Residue edits in a nanobody against the NADP-reducing hydrogenase subunit HndA

Target, the bacterial NADP-reducing hydrogenase subunit HndA (possibly one domain of it): MVNQEIKEKIMGIIEKYQREKEKLVMILLEVQKLTDRNYIDMEWAKLIAEELKIPYTKVYDVITFYSMFSIKPRGKYVIEICKSAPCHVNKSKDVVKEFEEILNIKMGETTPDNLFTLQYTSCIGACDVAPAIKIGEKVYGNLNKEKIQQIVMDYRNNSI

Starting binder, a nanobody numbered sequentially along the chain: QVQLQESGGGLVQAGGSLRLSCAASGRTSSLKEMGWFRQAPGKEREFVATVLRKIDLTVYADFVKGRFTLSRDNAKNMVYLQMNSLKPEDTAVYYCGAGRGNLLRILGGSADYWGQGTQVTVSS

This is the structural model for those sequences.
């Protein structure tokens, strides 16, 4: 069911948060990073629910309610593109198109080498630096074609 | 747009209690979180507590240590922060913050919408 090594790491994270159900989001954030695939497997979610003594459906609801979580494996680097209101619509479409072209995938997909996933995210109030994206903790603003190409190149080089 | 209005701040002696309220109005259906942050003089704004909308789950900063309790009234688009056993260190401007799904920017000091803040002063 759950790989023993992964299970031990999940149990360690749960114990770190003292098995408190109020720490569910913190637990999920750490569990999602246990592999380079940025996801929480269904069986991991069931284990977490059992150990916190809460319904599995509550854990599943949290995972599916927030775009930062995923029940399905994603790329090592999740490129989050802000889906902003009308004042950014043409610039956001250009950013999405450029990433789709350089990565040879469509929005919502993961590259075949499992390095990148493209997805939308909620607006983060970065209008002053739009068009913007987020990868992990890093925000990249004032994007153009050249900056997008450099960002992808930098991440590809770091993964070698 | 979403507007947030705080109330309930004031001056209280150490060991006392206050109850803060935050009302949300406008396009509130897009909100996934509502909660509280605080900013003491000369310090960065820090996360205090939030509730996940539709999922009855509350997240607290570690320094709360059970002294503060967040509750909500979804029909009125209200969240409340009951603050007990107040310490002088709790003196700060308390801000209501709301988010559309980035979990108040991973529980830091950032939100999508802010109120104007309400002063809480705890005297020794």
């Amino acid at each position: 069911m759950v790989n023993q090594e992964i299970k031990e790491k999940i149990m360690g994270i749960i114990e770190k948060y003292q098995r408190e159900k109020e720490k569910l989001v913190m637990i999920l954030l750490e569990v999602q990073k246990l592999t380079d695939r940025n996801y929480i497997d269904m069986e991991w979610a069931k284990l977490i629910a059992e150990e916190l003594k809460i319904p599995y459906t509550k854990v599943y609801d949290v995972i599916t309610f927030y775009s930062m979580f995923s029940i399905k494996p994603r790329g090592k680097y999740v490129i989050e593109i802000c889906k902003s209101a009308p004042c950014h619509v043409n610039k956001s479409k250009d950013v999405v198109k450029e990433f789709e072209e350089i990565l040879n995938i469509k929005m919502g997909e993961t590259t075949p080498d499992n390095l990148f996933t493209l997805q939308y995210t909620s607006c983060i109030g970065a209008c002053d630096v739009a068009p913007a994206i987020k990868i992990g903790e890093k925000v990249y603003g004032n994007l153009n074609k050249e900056k997008i190409q450099q960002i992808v190149m930098d991440y590809r080089n770091n993964s070698i | 747009q979403v507007q947030l209005q705080e109330s309930g701040g004031g001056l209280v002696q150490a060991g006392g209690s206050l109850r803060l309220s935050c009302a949300a109005s406008g396009r509130t259906s897009s909100l996934k979180e509502m909660g509280w942050f605080r900013q003491a003089p000369g310090k960065e704004r820090e996360f205090v507590a939030t509730v996940l909308r539709k999922i009855d789950l509350t997240v607290y900063a570690d320094f709360v240590k059970g002294r503060f309790t967040l509750s909500r009234d979804n029909a009125k688009n209200m969240v409340y922060l009951q603050m007990n056993s107040l310490k002088p260190e709790d003196t700060a401007v308390y801000y209501c913050g709301a988010g559309r799904g980035n979990l108040l920017r991973i529980l830091g000091g950032s939100a999508d919408y802010w109120g104007q803040g309400t002063q809480v002063t705890v005297s020794s």

All structures here are computed models, and every change in binding is likewise a prediction, not a measurement.

The first variant carries E33F, in CDR1 of the binder. Its computed binding goes down, so the starting design is kept. Glu33 hydrogen-bonds to the target's Tyr66, in a loop, and also rests against that ring. With Phe33 the model no longer places the side chain reliably, so its new contacts can't be read. The likely reason is that Phe has no polar group to replace the hydrogen bond.

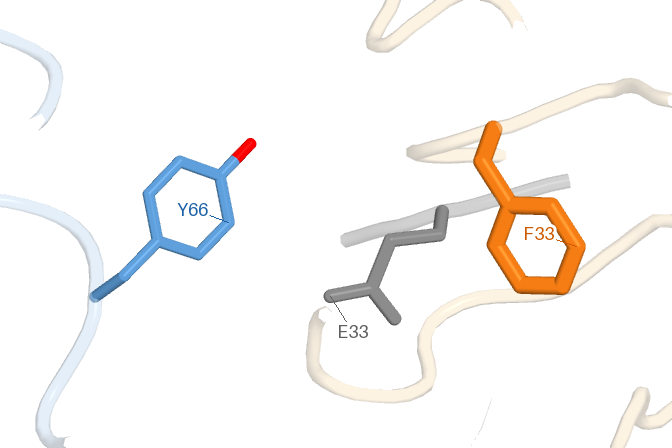
Close-up of E33F with the target's Tyr66; the old side chain is gray, the new one orange and the target's residues blue. These views use one predicted model apiece and draw its polar contacts as dashes; some don't hold up in repeat predictions, and the text doesn't count them.

V59F, in CDR2, leaves computed binding about where it was, and the edit is not carried forward. Val59 only grazes Glu22 and Val25 of the target, whereas the larger Phe59 sits firmly against both. Elsewhere, however, three binder residues lose contacts: Leu57 with Leu24, Leu103 with Met68, and Arg105 with Ile124. The local gain is probably offset by these losses.

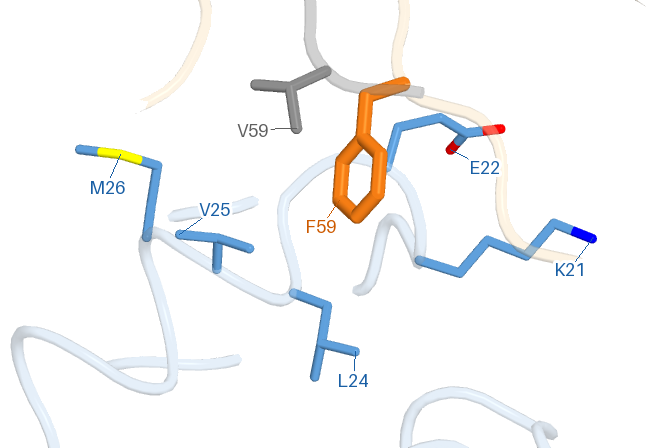
Close-up of V59F with the target's Lys21, Glu22, Leu24, Val25 and Met26.

The next variant is N102Y, in CDR3. It is predicted to bind more weakly, and Asn102 stays. In the best design so far, which is still the starting one, Asn102 lightly meets the target's Thr121, Ser122 and Ile124, where a strand runs into a loop. Tyr102 has no dependable modelled position. Tyr is much larger than Asn, and its bulk may be hard to fit here.

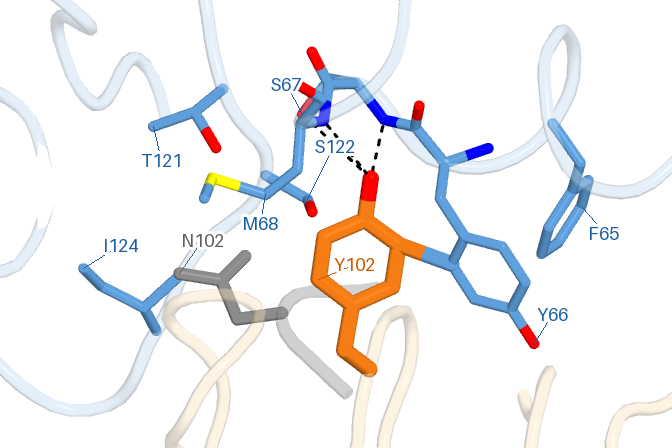
Close-up of N102Y with the target's Phe65, Tyr66, Ser67, Met68, Thr121, Ser122 and Ile124.

K32I, in CDR1, is predicted to be harmful, so Lys32 is retained. The Lys32 side chain hydrogen-bonds to the backbone of the target's Phe65, at the end of a helix, and lies along that residue as well. The model gives Ile32 no trustworthy placement. Ile could still offer a greasy surface, but it cannot form the hydrogen bond, which plausibly accounts for the drop.

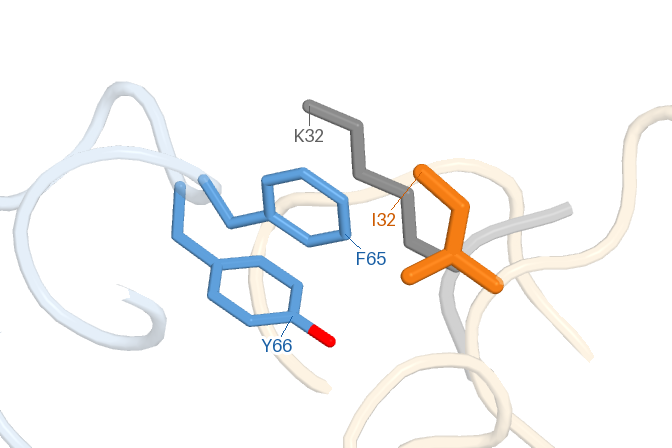
Close-up of K32I with the target's Phe65 and Tyr66.

With L103F, in CDR3, computed binding goes down again, and the edit is dropped. Leu103 nestles among Val25, Tyr66 and Met68 of the target, a largely hydrophobic group. Phe103 is hydrophobic too, yet its position is left uncertain by the model. Greasiness alone therefore does not seem to be enough; the wider, flat ring may simply suit this spot less well than Leu.

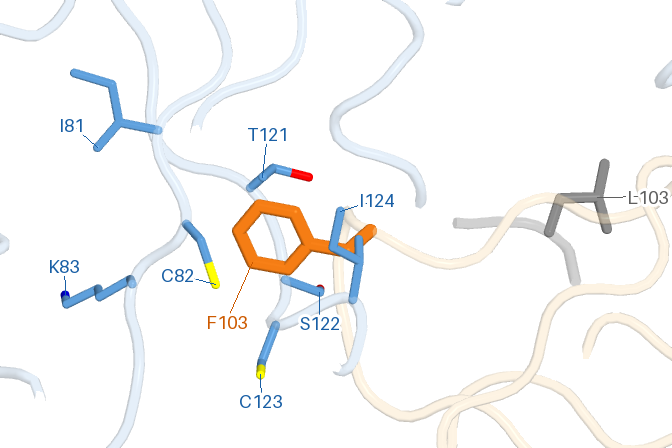
Close-up of L103F, with the variant laid onto the earlier design's pose, and the target's Ile81, Cys82, Lys83, Thr121, Ser122, Cys123 and Ile124.

M34L + L57F pairs an edit in CDR1 with one in CDR2. The variant is predicted to bind more tightly, and both edits are carried forward. Residue 34 has no steady contact with the target before or after. Leu57 touches only Leu24, while Phe57 reaches Leu24, Lys58 and Val62, bridging two helices. Around them, Leu52 gains Phe65 and Ile106 gains Met26, but Ile55 loses Lys58, Leu103 loses Met68 and Arg105 loses Ile124. The broader reach of Phe57 may help, though the two edits were not separated here.

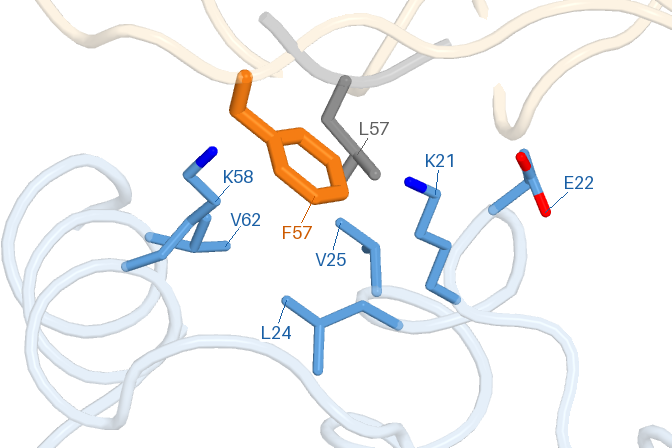
Close-up of L57F with the target's Lys21, Glu22, Leu24, Val25, Lys58 and Val62.

G108Q, in CDR3, also sends computed binding up and joins the best design so far. Gly108 has no side chain to offer and no steady contact; Gln108 just reaches the target's Glu137, in a loop. Nearby, Leu104 gains Leu29 and Met68, while Ile106 gives up Met26. Adding a polar side chain near an acidic residue is a plausible benefit, but a contact this light may not explain the whole gain.

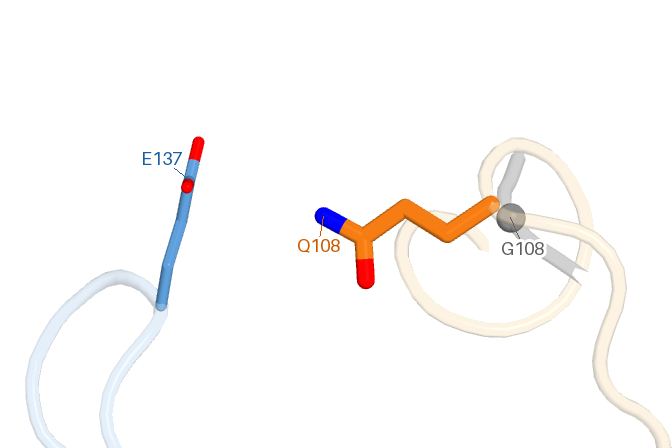
Close-up of G108Q, with the old binder laid onto the new pose, and the target's Glu137.

I55F, in CDR2, is predicted to be helpful, and Phe55 replaces Ile55 in the best design so far. Ile55 lies against Asp61, Val62 and Phe65 on one target helix; Phe55 keeps all three and adds Tyr66. The price is the loss of the Lys32 hydrogen bond to the backbone of Phe65, the Arg100 backbone hydrogen bond to Ser122, and the contact between Leu104 and Leu29. The larger aromatic surface next to Phe65 and Tyr66 may outweigh these.

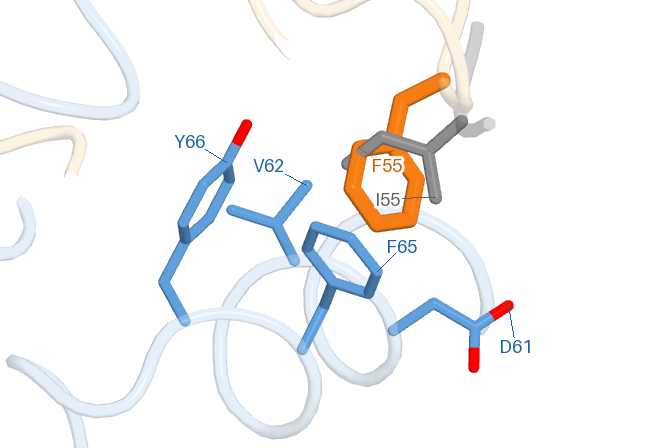
Close-up of I55F with the target's Asp61, Val62, Phe65 and Tyr66.

F57Y + L107M changes CDR2 and CDR3 together. The pair is predicted to bind more weakly, and neither edit is kept. Phe57 covers Leu24, Ile54, Lys58 and Val62. Tyr57 instead hydrogen-bonds to the backbone of Lys21, Glu22 and Leu24 and touches Leu24 and Val25, losing the Lys58 and Val62 side. Met107 retains the contact of Leu107 with Met26 and adds Val25. New hydrogen bonds may not repay the lost hydrophobic cover, but the harm cannot be assigned to either edit.

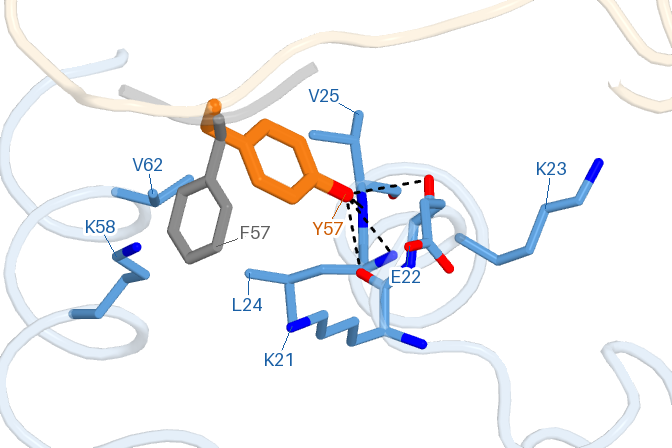
Close-up of F57Y with the target's Lys21, Glu22, Lys23, Leu24, Val25, Lys58 and Val62.

For L52V, in CDR2, computed binding falls by a large margin, and Leu52 remains. Leu52 lies against the target's Tyr66. Val52 is just one carbon shorter, yet the model can no longer position it with confidence. A shorter side chain probably fills the space beside the Tyr66 ring less completely, although so small a change makes the size of the drop surprising.

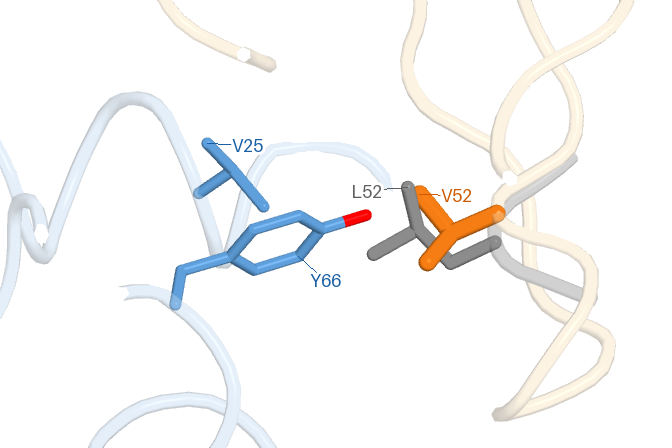
Close-up of L52V with the target's Val25 and Tyr66.

E33K returns to the CDR1 position that meets Tyr66. It too is predicted to bind far more weakly, and Glu33 is kept. The existing side chain both hydrogen-bonds to Tyr66 and rests on it, whereas Lys33 gets no reliable placement. Lys is polar, unlike the Phe tried earlier, but it carries the opposite charge to Glu. Taken together, the two failures suggest that the acidic group itself matters here.

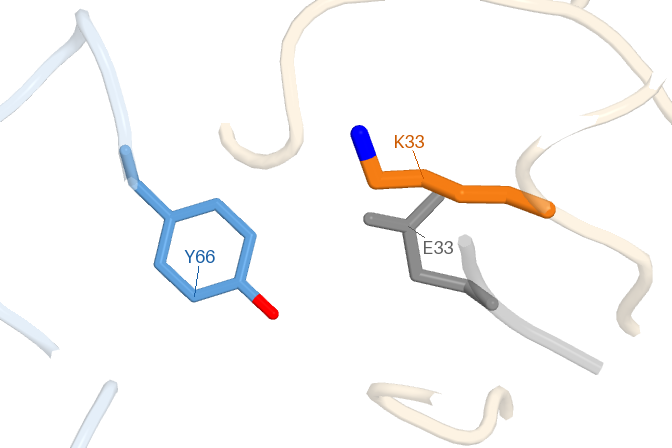
Close-up of E33K with the target's Tyr66.

K54R, in CDR2, is predicted to bind more tightly, and Arg54 enters the best design so far. The listed contact does not change: Lys54 lies against the target's Phe65, and so does Arg54. Both side chains are long and positively charged, so the contacts do not explain the gain. Arg's flat, wider head group might sit better on an aromatic ring, but that remains a guess.

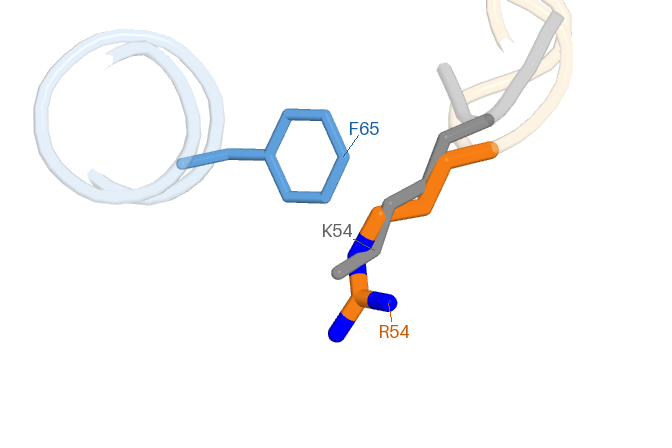
Close-up of K54R with the target's Phe65.

F57L puts back the residue that the starting design had at this CDR2 position. Computed binding hardly moves, and Phe57 stays. Phe57 touches Leu24, Ile54 and Lys58, while Leu57 keeps only Lys58. Phe55 gains a backbone hydrogen bond to Lys58 and a contact with Tyr66, and Leu104 gains Met68; in exchange, Phe47 loses Met26, Thr58 loses Glu22, and Tyr60 loses its backbone pairing with Glu22. These shifts may roughly cancel. The result also leaves open how much L57F contributed when it arrived with M34L.

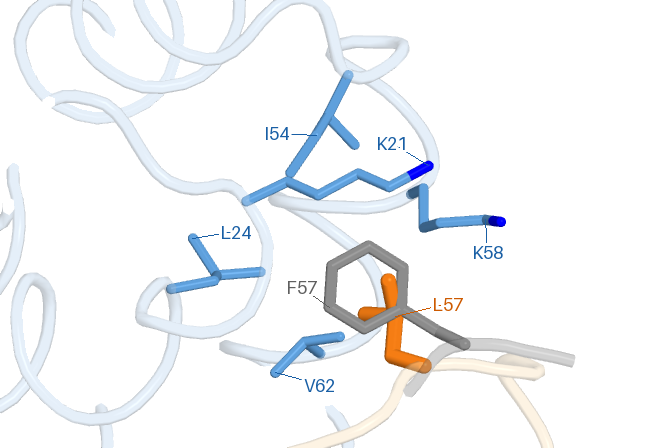
Close-up of F57L with the target's Lys21, Leu24, Ile54, Lys58 and Val62.

R105H + Q108R alters two CDR3 positions. The variant is predicted to be harmful, and both edits are set aside. Arg105 sits against the target's Ile124, but His105 has no steady contact. Gln108 hydrogen-bonds to Glu137; Arg108 forms a salt bridge with it, but also comes close to the positively charged Lys134. Repulsion from Lys134 may undercut the new salt bridge, and the loss at position 105 may matter as much; the pair does not tell them apart.

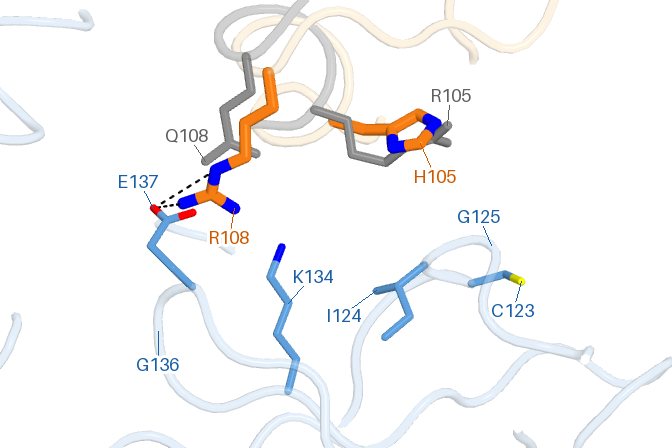
Close-up of R105H and Q108R with the target's Cys123, Ile124, Gly125, Lys134, Gly136 and Glu137.

F55Q + S110D combines a CDR2 edit with one in CDR3. Computed binding goes up, and both edits are adopted. Phe55 touches Asp61, Val62 and Phe65, while Gln55 keeps Asp61 and Val62 but gives up Phe65. Residue 110 has no steady contact in either form. Elsewhere, Arg54 gains a salt bridge with Asp61, the Val64 backbone gains a hydrogen bond to Lys23, and the Asn102 side chain gains one to the backbone of Ser122. The new Arg54 salt bridge is a likely contributor, though neither edit can be credited alone.

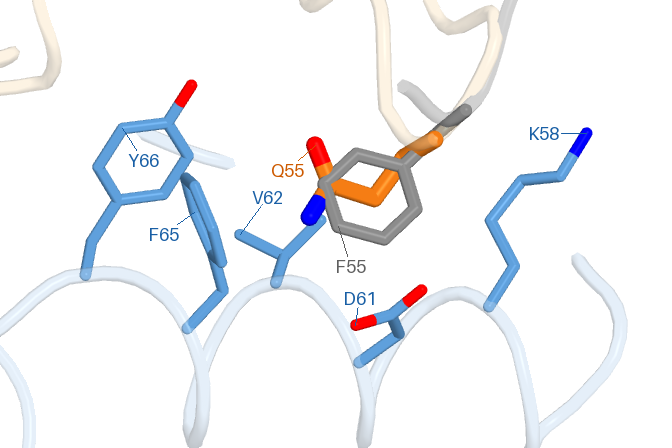
Close-up of F55Q with the target's Lys58, Asp61, Val62, Phe65 and Tyr66.

This variant is the overall best, and its predicted binding is far better than that of the starting design. It differs from the start by M34L + K54R + I55Q + L57F + G108Q + S110D.

Sequence of the overall best design: QVQLQESGGGLVQAGGSLRLSCAASGRTSSLKELGWFRQAPGKEREFVATVLRRQDFTVYADFVKGRFTLSRDNAKNMVYLQMNSLKPEDTAVYYCGAGRGNLLRILQGDADYWGQGTQVTVSS

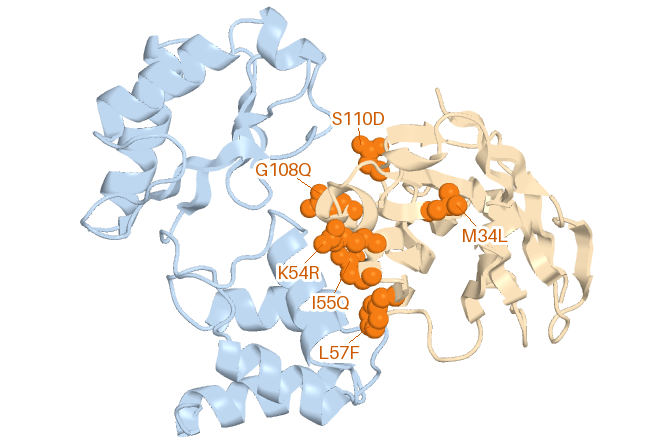
The whole final complex, with the target pale blue, the binder pale orange and the side chains that differ from the start shown as orange spheres.

For this target, the predictions favor a binder that covers the hydrophobic and aromatic patch around Val25, Val62, Phe65, Tyr66 and Met68 while answering the charged and polar groups at its edges. Position 33 calls for an acidic side chain beside Tyr66; both an aromatic and a basic replacement are predicted to fail. Positions 52 and 103 favor Leu, since a shorter side chain at the first and a larger ring at the second both lower computed binding. Lys suits position 32 better than Ile, even though its hydrogen bond is not present in every later model.

Position 54 favors Arg, which in the final model touches Phe65 and pairs with Asp61. Position 55 is more permissive: Phe improves on Ile, and Gln is accepted in its place, though only alongside S110D. At position 57, Phe and Leu score alike when compared directly, while Tyr is doubtful because it was tried only with L107M. Position 59 tolerates either Val or Phe.

In CDR3, a compact polar Asn at position 102 is preferred over Tyr, and in the final model it hydrogen-bonds to the backbone of Ser122 and Cys123. Gln at position 108 is favored over Gly. Keeping Arg105 and avoiding added positive charge near Lys134 both look prudent, but those two lessons rest on a single paired variant.